Student: What does the starting design look like, and how does it sit?

Tutor: It is an antibody Fv against sirohydrochlorin cobaltochelatase from Candidatus Methanoliparales. Every structure and binding effect here is predicted from modelled interfaces, not measured.

Student: These are the sequences, with each chain numbered sequentially rather than by an antibody scheme.

Target: MDEDIGLLIVGHGSSLKYNKELVKSAASEFSEEFENVEVGFLNLQEPKIKDGIDKLLEKGVSKIVVFPLFLARGVHTLKDIPRELGLEDGESKGKIKFDGREVDIFYARPIENDKRLAEIALDRIKEAMP

Starting design: VH: QVQLQESGAEVMKPGASVKISCKATGYPFKWYDIEWMKQRPGGGLEYIGEIDPLSGKPYYNEKFKGKATFTADTSSNTAYMQLSSLTSEDSAVYYCARGSFGLDYWGQGTTLTVSS VL: DIELTQSPATLSVTPGDSVSLSCRASQSIGQVLHWYQQKSHEPPRLLIKYGKTLMSGIPSRFSGSGSGTDFTLSINSVETEDFGMYFCGQDLLELGTFGGGTKLEIK

The predicted pose of the binder on its target:
Amino acid sequence: MDEDIGLLIVGHGSSLKYNKELVKSAASEFSEEFENVEVGFLNLQEPKIKDGIDKLLEKGVSKIVVFPLFLARGVHTLKDIPRELGLEDGESKGKIKFDGREVDIFYARPIENDKRLAEIALDRIKEAMP
Amino acid sequence: QVQLQESGAEVMKPGASVKISCKATGYPFKWYDIEWMKQRPGGGLEYIGEIDPLSGKPYYNEKFKGKATFTADTSSNTAYMQLSSLTSEDSAVYYCARGSFGLDYWGQGTTLTVSS
Amino acid sequence: DIELTQSPATLSVTPGDSVSLSCRASQSIGQVLHWYQQKSHEPPRLLIKYGKTLMSGIPSRFSGSGSGTDFTLSINSVETEDFGMYFCGQDLLELGTFGGGTKLEIK
Repeated sequence: MDEDIGLLIVGHGSSLKYNKELVKSAASEFSEEFENVEVGFLNLQEPKIKDGIDKLLEKGVSKIVVFPLFLARGVHTLKDIPRELGLEDGESKGKIKFDGREVDIFYARPIENDKRLAEIALDRIKEAMP
Repeated sequence: QVQLQESGAEVMKPGASVKISCKATGYPFKWYDIEWMKQRPGGGLEYIGEIDPLSGKPYYNEKFKGKATFTADTSSNTAYMQLSSLTSEDSAVYYCARGSFGLDYWGQGTTLTVSS
Repeated sequence: DIELTQSPATLSVTPGDSVSLSCRASQSIGQVLHWYQQKSHEPPRLLIKYGKTLMSGIPSRFSGSGSGTDFTLSINSVETEDFGMYFCGQDLLELGTFGGGTKLEIK
């Protein structure tokens, strides 16, 4: 992968550890593909989204792809996370200054509708069936 | 190829402190919690607590607050547990383990003997 | 704390027997129960996570069932390498707990 690109994985955050463990597990998998991976949480947990951006900028990246690990679009993915990133309403990319450091932000869609999601869900359904 | 390598067995006097290390290889250390357990002779496992290497934030079982202190060094991929004010009740085998939806990889154990 | 009670404390069997080990939680933990095997002078090894999911490399004679408060580890046709200690553990909340263990020994 391009050394100039950082990946930021954004989780919701929770008072329980499972959201953090899920996001960190995803980060572990993506680190096989990307050299520069960090995580950030919207609520309740560290590191925060801005902390993750800081860590990526300290590594010298000029581009950050932000992936919200959410199942669907909602207020958090449409409003709260873009605001934390400094993106204008409705924009999926932008050139942003962050403490005087300039970076290109690319904001990915959440998982949403995908046959692979249904396949995973079906496995869980089968595990629960009598 | 995931491996957690603990420091070697320790023999200590009452009142001393000891620091046990847990070096991780074969996986990206910062993405997984390190959890610490105590096992006394005759067998029960007791959860001491955990540390998140990403944030450096520890969480302790109430029974071990003031007894155990966790740190993690992401530059050396090593977690540490310090046990203070040792007594004979601290004599046990101590394990570190990787937290990943269950404790999927364990260190080999560090035997601590506290005797006068 | 969520208390886990394992029974029996010791189970003496002959190779080829089939056995069930019980773990009961003091309150519902959903499916957040894991089973570990510990042979003499070795660290524990994760056998089953989330009540029923067999870890890679664990023989299919091991299986798990249950949810809520009552969980069972089953071994169909015990082999000589299966003797040792078995622990259940739960991590529903931030800090986990373990059961007291069941010793599976040769009769």

Tutor: The Fv lies along a target helix and its neighbouring strand and loops. Heavy W31 covers target K24, A27, S28 and V37 to V39, while heavy F101 rests against target E21 and L22. Acidic heavy residues form salt bridges with the target's lysines: E35 and E50 with K17, D33 with K24, and D52 with K20 and K24. Light CDR3 meets target K17 and Y18.

Student: With heavy D33A/F101K, would the complex be more or less stable?

Tutor: Much less stable, by prediction. Alanine cannot keep the salt bridge to target K24, and lysine replaces the ring against target E21 and L22. The mutant has no reliable modelled placement, and either replacement could be responsible.

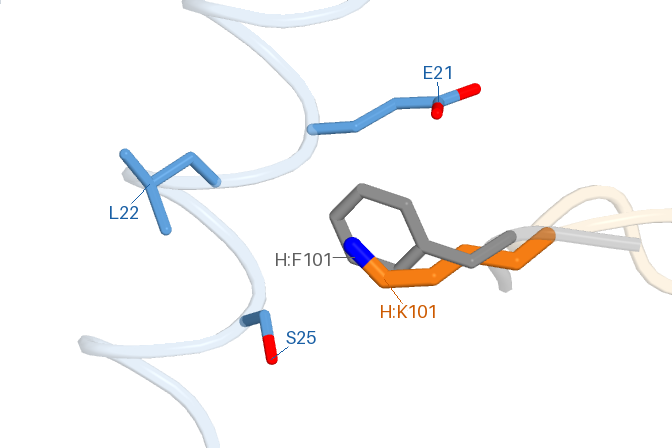
Heavy F101K beside target E21, L22 and S25, with the old side chain gray, the new one orange and target residues blue. Here and below, any dashes link polar atoms that lie close in one sampled model; some don't hold up in repeat predictions, and the text doesn't count them.

Student: Does heavy P28L/L54F help or harm binding?

Tutor: It harms predicted binding severely. Heavy P28 only grazes target S28, while heavy L54 fits against target K24 and P47. A ring may be too bulky there, or CDR1 may need its proline, but the mutant's position is too uncertain to tell.

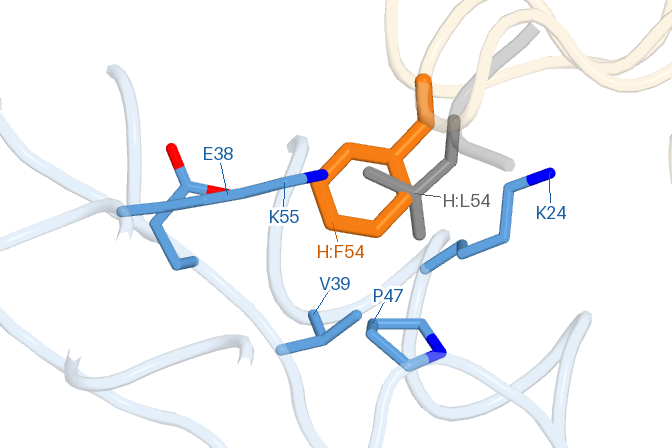
Heavy L54F with target K24, E38, V39, P47 and K55.

Student: Is heavy D104N worth making?

Tutor: Not for binding; no change is expected. Neither side chain makes steady contact with the target, so this CDR3 charge seems to matter little. The starting design stays.

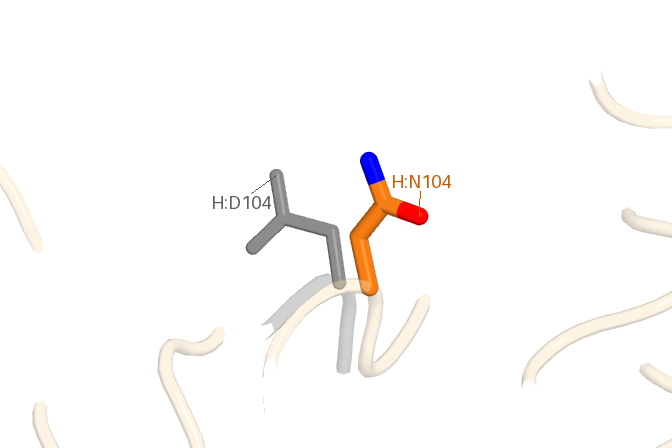
Heavy D104N, with no target residue near enough to draw.

Student: Does heavy G99S with light L93Y reduce the hold on the target?

Tutor: No, the predicted hold is firmer, and this becomes the best design so far. Heavy G99 had no steady contact, whereas serine hydrogen-bonds to target K17 and E21. Light L93 only brushed the target, whereas tyrosine lies against target L16. The backbone of heavy F101 also bonds to target E21, and heavy D33 and E35 no longer crowd that like charge. Either replacement could supply the gain.

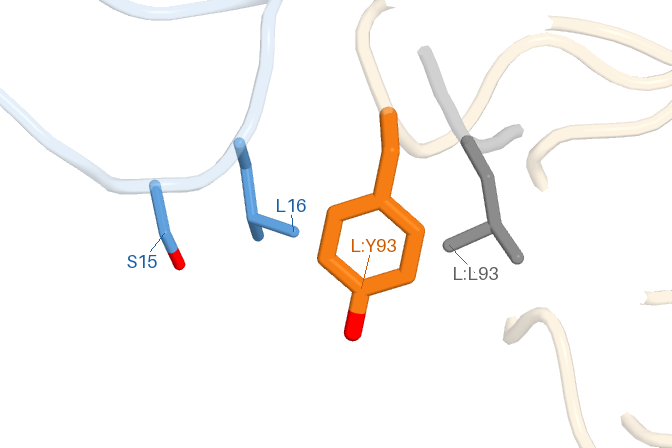
Light L93Y beside target S15 and L16.

Student: Is the heavy Y32F/D33S mutant a better binder than the best design so far?

Tutor: Yes, it is predicted to be far better, and both replacements carry forward. Phenylalanine keeps the ring against target S28, and serine trades the salt bridge with target K24 for a hydrogen bond. Heavy Y59 now bonds to target K20, heavy F101 reaches target S25, and light Y93 reaches target S15. A neutral group may be easier to bury here than aspartate, though the pair shares the credit.

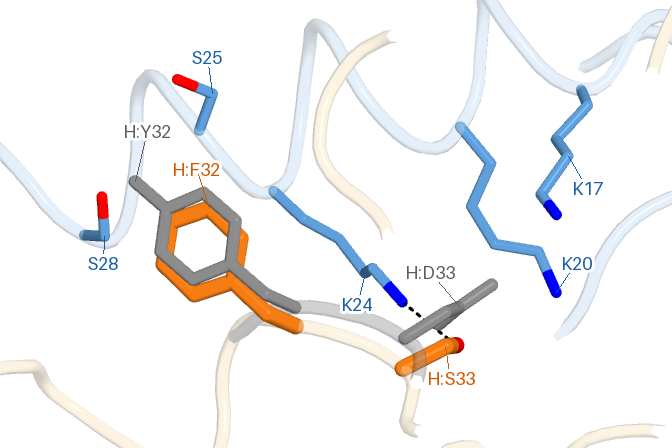
Heavy Y32F/D33S with target K17, K20, K24, S25 and S28.

Student: What would heavy S100G do to the stability of the complex?

Tutor: Predicted stability drops sharply. Both residues only skim the target around E21, but heavy S99 and the F101 backbone lose their hydrogen bonds to that glutamate. New light-chain contacts with target Y18 and E127 do not compensate. Glycine may loosen CDR3, leaving its neighbours poorly positioned.

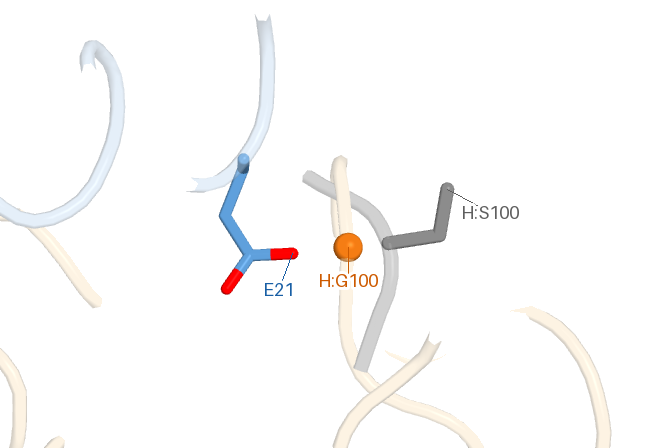
Heavy S100G beside target E21.

Student: Does heavy W31F help or harm?

Tutor: It helps predicted binding and joins the best design so far. Tryptophan spread across target K24 and E38 and hydrogen-bonded to target S31. Phenylalanine gives up those interactions but nestles among target A27, S28, S31, V37 and V39. Heavy P28 settles against target S28 and heavy S55 against target E46, although heavy S99 loses its bond to target K17. The smaller ring probably fits this patch more snugly.

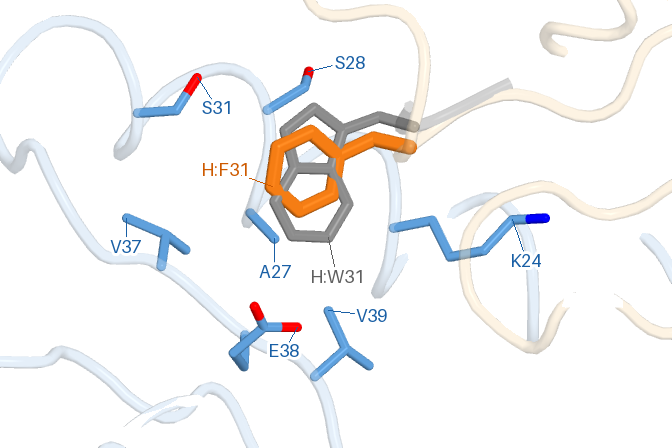
Heavy W31F among target K24, A27, S28, S31, V37, E38 and V39.

Student: I'm thinking about light K52R/G96S. Worth it?

Tutor: Probably not; binding is predicted to fall steeply. Neither position had steady target contact, and only the arginine gains one, bonding to the backbone of target E127. Target K17 switches its salt bridge from heavy E50 to light D91, and heavy Y59 loses target K20. That rearrangement may cost more than the peripheral bond brings.

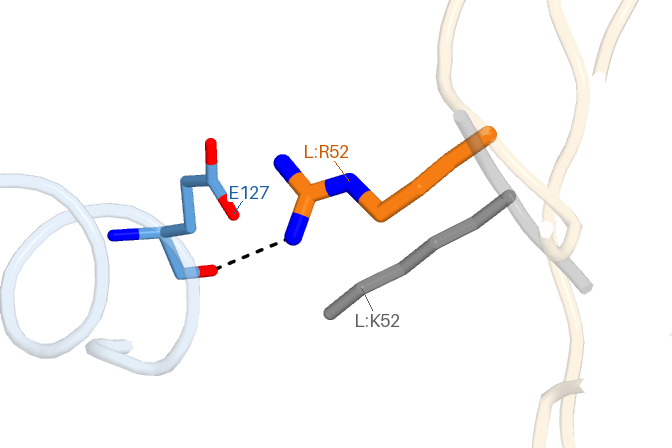
Light K52R beside target E127.

Student: Does heavy S33G with light Y93F weaken the hold?

Tutor: No, the predicted hold is about the same, so the best design so far stays. Glycine loses the hydrogen bond to target K24, while phenylalanine still covers target S15 and L16. Unless the effects cancel, neither hydroxyl is essential.

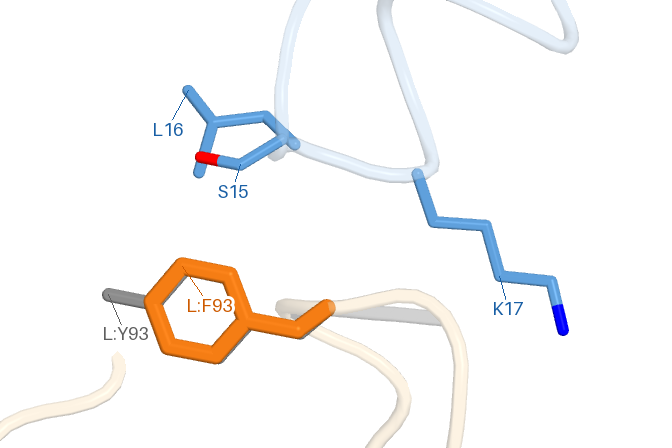
Light Y93F with target S15, L16 and K17.

Student: Does heavy F31V with light Y93E make a better binder?

Tutor: No, a far poorer one in the predictions, with no dependable bound arrangement. Both rings go at once. Valine is probably too short to span target A27, V37 and V39, and glutamate seems a poor partner for the greasy target L16.

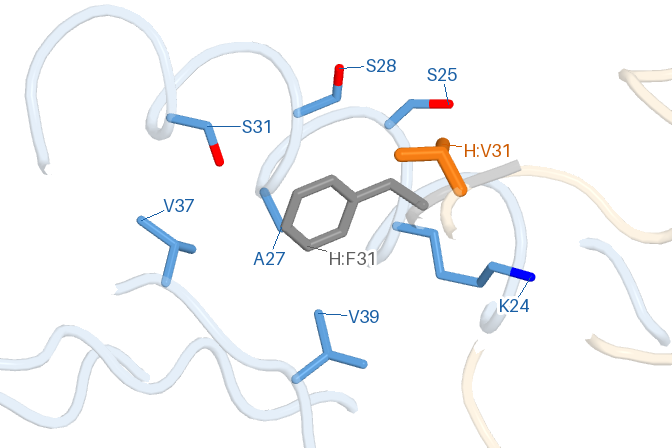
Heavy F31V with target K24, S25, A27, S28, S31, V37 and V39.

Student: Would heavy Y59N/S100G make the complex more or less stable?

Tutor: Less stable, as modelled. The shorter asparagine loses tyrosine's hydrogen bond to target K20, and light E94 loses its salt bridge to that lysine. Glycine, like serine, hardly meets target E21, and heavy S99 regains target K17. Since S100G was unfavourable alone, the loss cannot be pinned on Y59N.

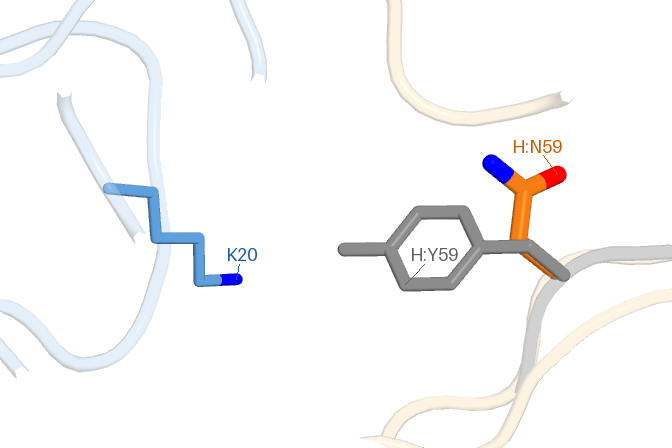
Heavy Y59N beside target K20.

Student: Does heavy S100H with light T53I help or harm?

Tutor: Neither, really, in the predictions, so it is not kept. Histidine adds a hydrogen bond to target S25 where serine only brushed target E21, and light position 53 stays out of steady contact. Heavy position 100 apparently has room for more, but an extra bond need not bring a gain.

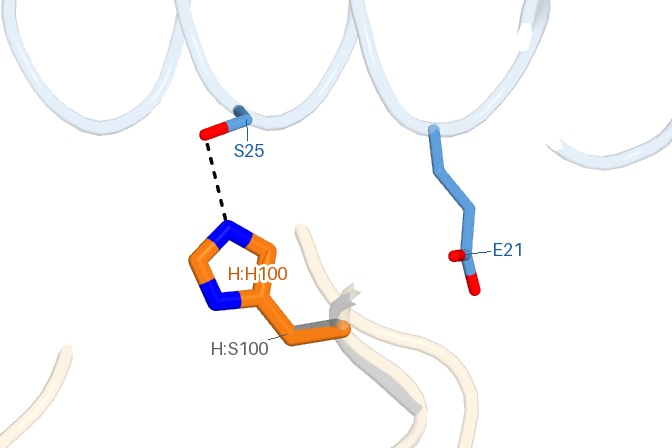
Heavy S100H with target E21 and S25.

Student: Is light G51A/K52S worthwhile?

Tutor: Not for binding, which is expected to stay level. Neither CDR2 position holds the target before or after, and heavy P28 slips off target S28 at no evident cost. The best design so far is unchanged.

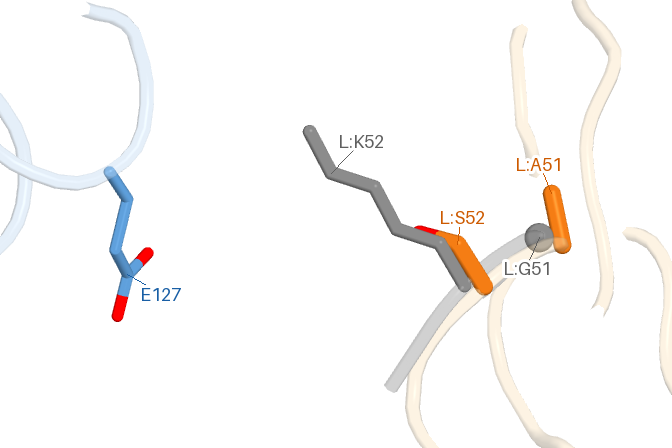
Light G51A/K52S near target E127.

Student: Does heavy F32Q reduce the hold?

Tutor: Yes, the predicted hold is greatly reduced. Phenylalanine presses against target S28, whereas glutamine only skims target K24, S25 and S28. A flat, rigid ring seems to suit this helix face better than a flexible polar chain, even though the surface is polar.

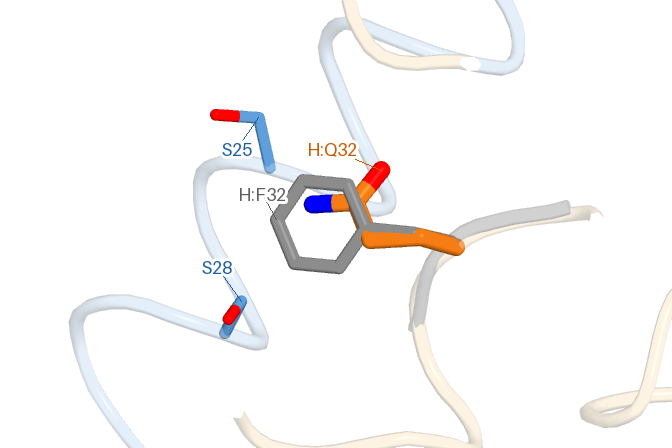
Heavy F32Q beside target S25 and S28.

Student: How does heavy P28R/F32L compare with the best design so far?

Tutor: It is predicted to bind far more poorly. Arginine contacts target S31 and bonds to its backbone, but both positions let go of target S28, and leucine only grazes target K24 and S25. Heavy K30 loses its bond to the target V37 backbone, and heavy Y59 loses target K20. Greasiness may not substitute for a ring at heavy position 32, though the missing proline could also matter.

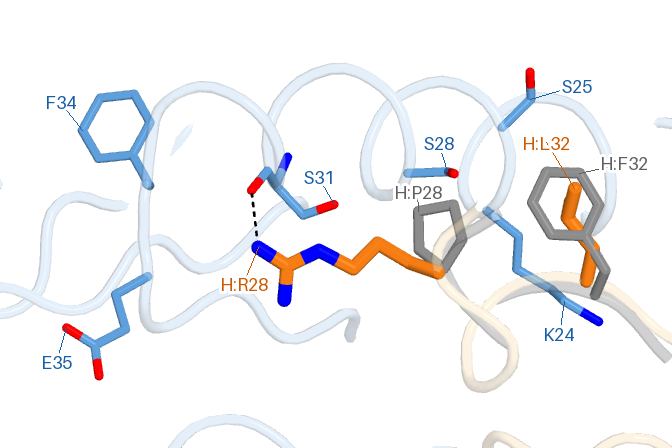
Heavy P28R/F32L with target K24, S25, S28, S31, F34 and E35.

Student: With heavy F31D/F101N, is the complex more or less stable?

Tutor: Far less stable, by prediction, and no trustworthy placement emerges. Heavy F31 covered the patch around target A27 and V39, and heavy F101 covered target Y18, E21, L22 and S25. Small polar side chains probably replace neither surface, and aspartate would put a charge beside the target's valines.

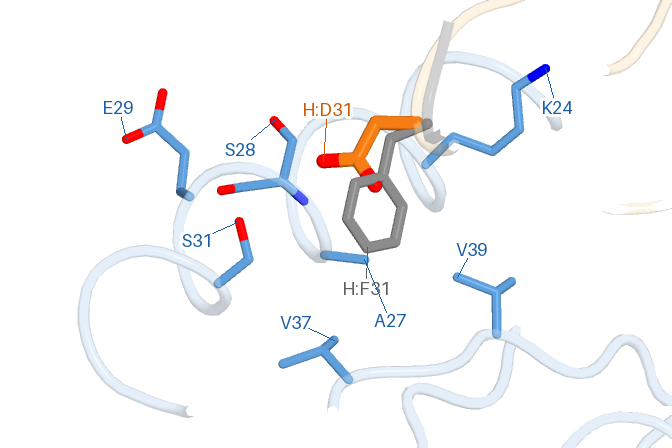
Heavy F31D, laid onto the earlier design's pose, with target K24, A27, S28, E29, S31, V37 and V39.

Student: Does heavy P28K/F31G help or harm?

Tutor: It does great harm to predicted binding. Lysine keeps proline's contact with target S28 and adds a salt bridge to target E32, but glycine vacates the hydrophobic patch. Heavy K30 loses target V37 and E38, and heavy F32 loses target S28. The new charge pair apparently cannot offset a poorly seated CDR1.

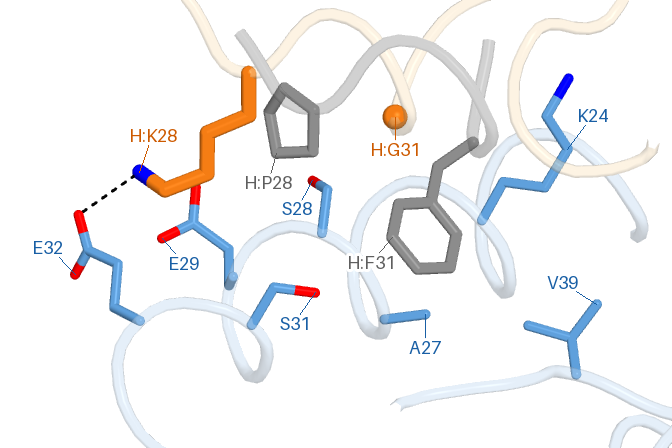
Heavy P28K/F31G with target K24, A27, S28, E29, S31, E32 and V39.

Student: Which design comes out best overall?

Tutor: The one with heavy W31F/Y32F/D33S/G99S and light L93Y. It is predicted to bind far better than the start, with a confidently modelled interface.

Final design: VH: QVQLQESGAEVMKPGASVKISCKATGYPFKFFSIEWMKQRPGGGLEYIGEIDPLSGKPYYNEKFKGKATFTADTSSNTAYMQLSSLTSEDSAVYYCARSSFGLDYWGQGTTLTVSS VL: DIELTQSPATLSVTPGDSVSLSCRASQSIGQVLHWYQQKSHEPPRLLIKYGKTLMSGIPSRFSGSGSGTDFTLSINSVETEDFGMYFCGQDLYELGTFGGGTKLEIK

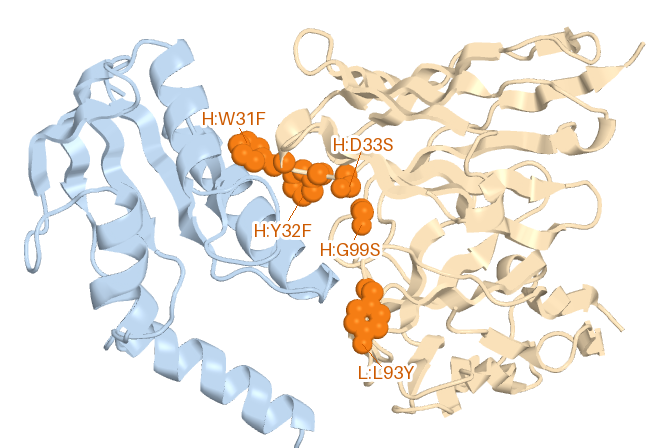
The whole final complex, with the target pale blue, the binder pale orange and side chains that differ from the start as orange spheres.

Student: So what does this target want from a binder?

Tutor: The predictions favor rings along its helix and adjoining patches: phenylalanine at heavy 31 against target A27, V37 and V39, phenylalanine at heavy 32 against target S28, and tyrosine or phenylalanine at light 93 against target L16. They also favor keeping heavy F101 over target Y18 to S25, though it only changes in paired replacements.

Between the rings, the favored design has small neutral serines at heavy 33 and 99, facing target K24 and E21. It keeps heavy E35, E50, D52, Y59 and light E94 around the target's lysines, heavy K30 against target E38, and heavy L54 against target P47.

The predictions argue against glycine at heavy 100, against swapping the rings for small or charged side chains, and against chasing peripheral bonds at the expense of the central fit.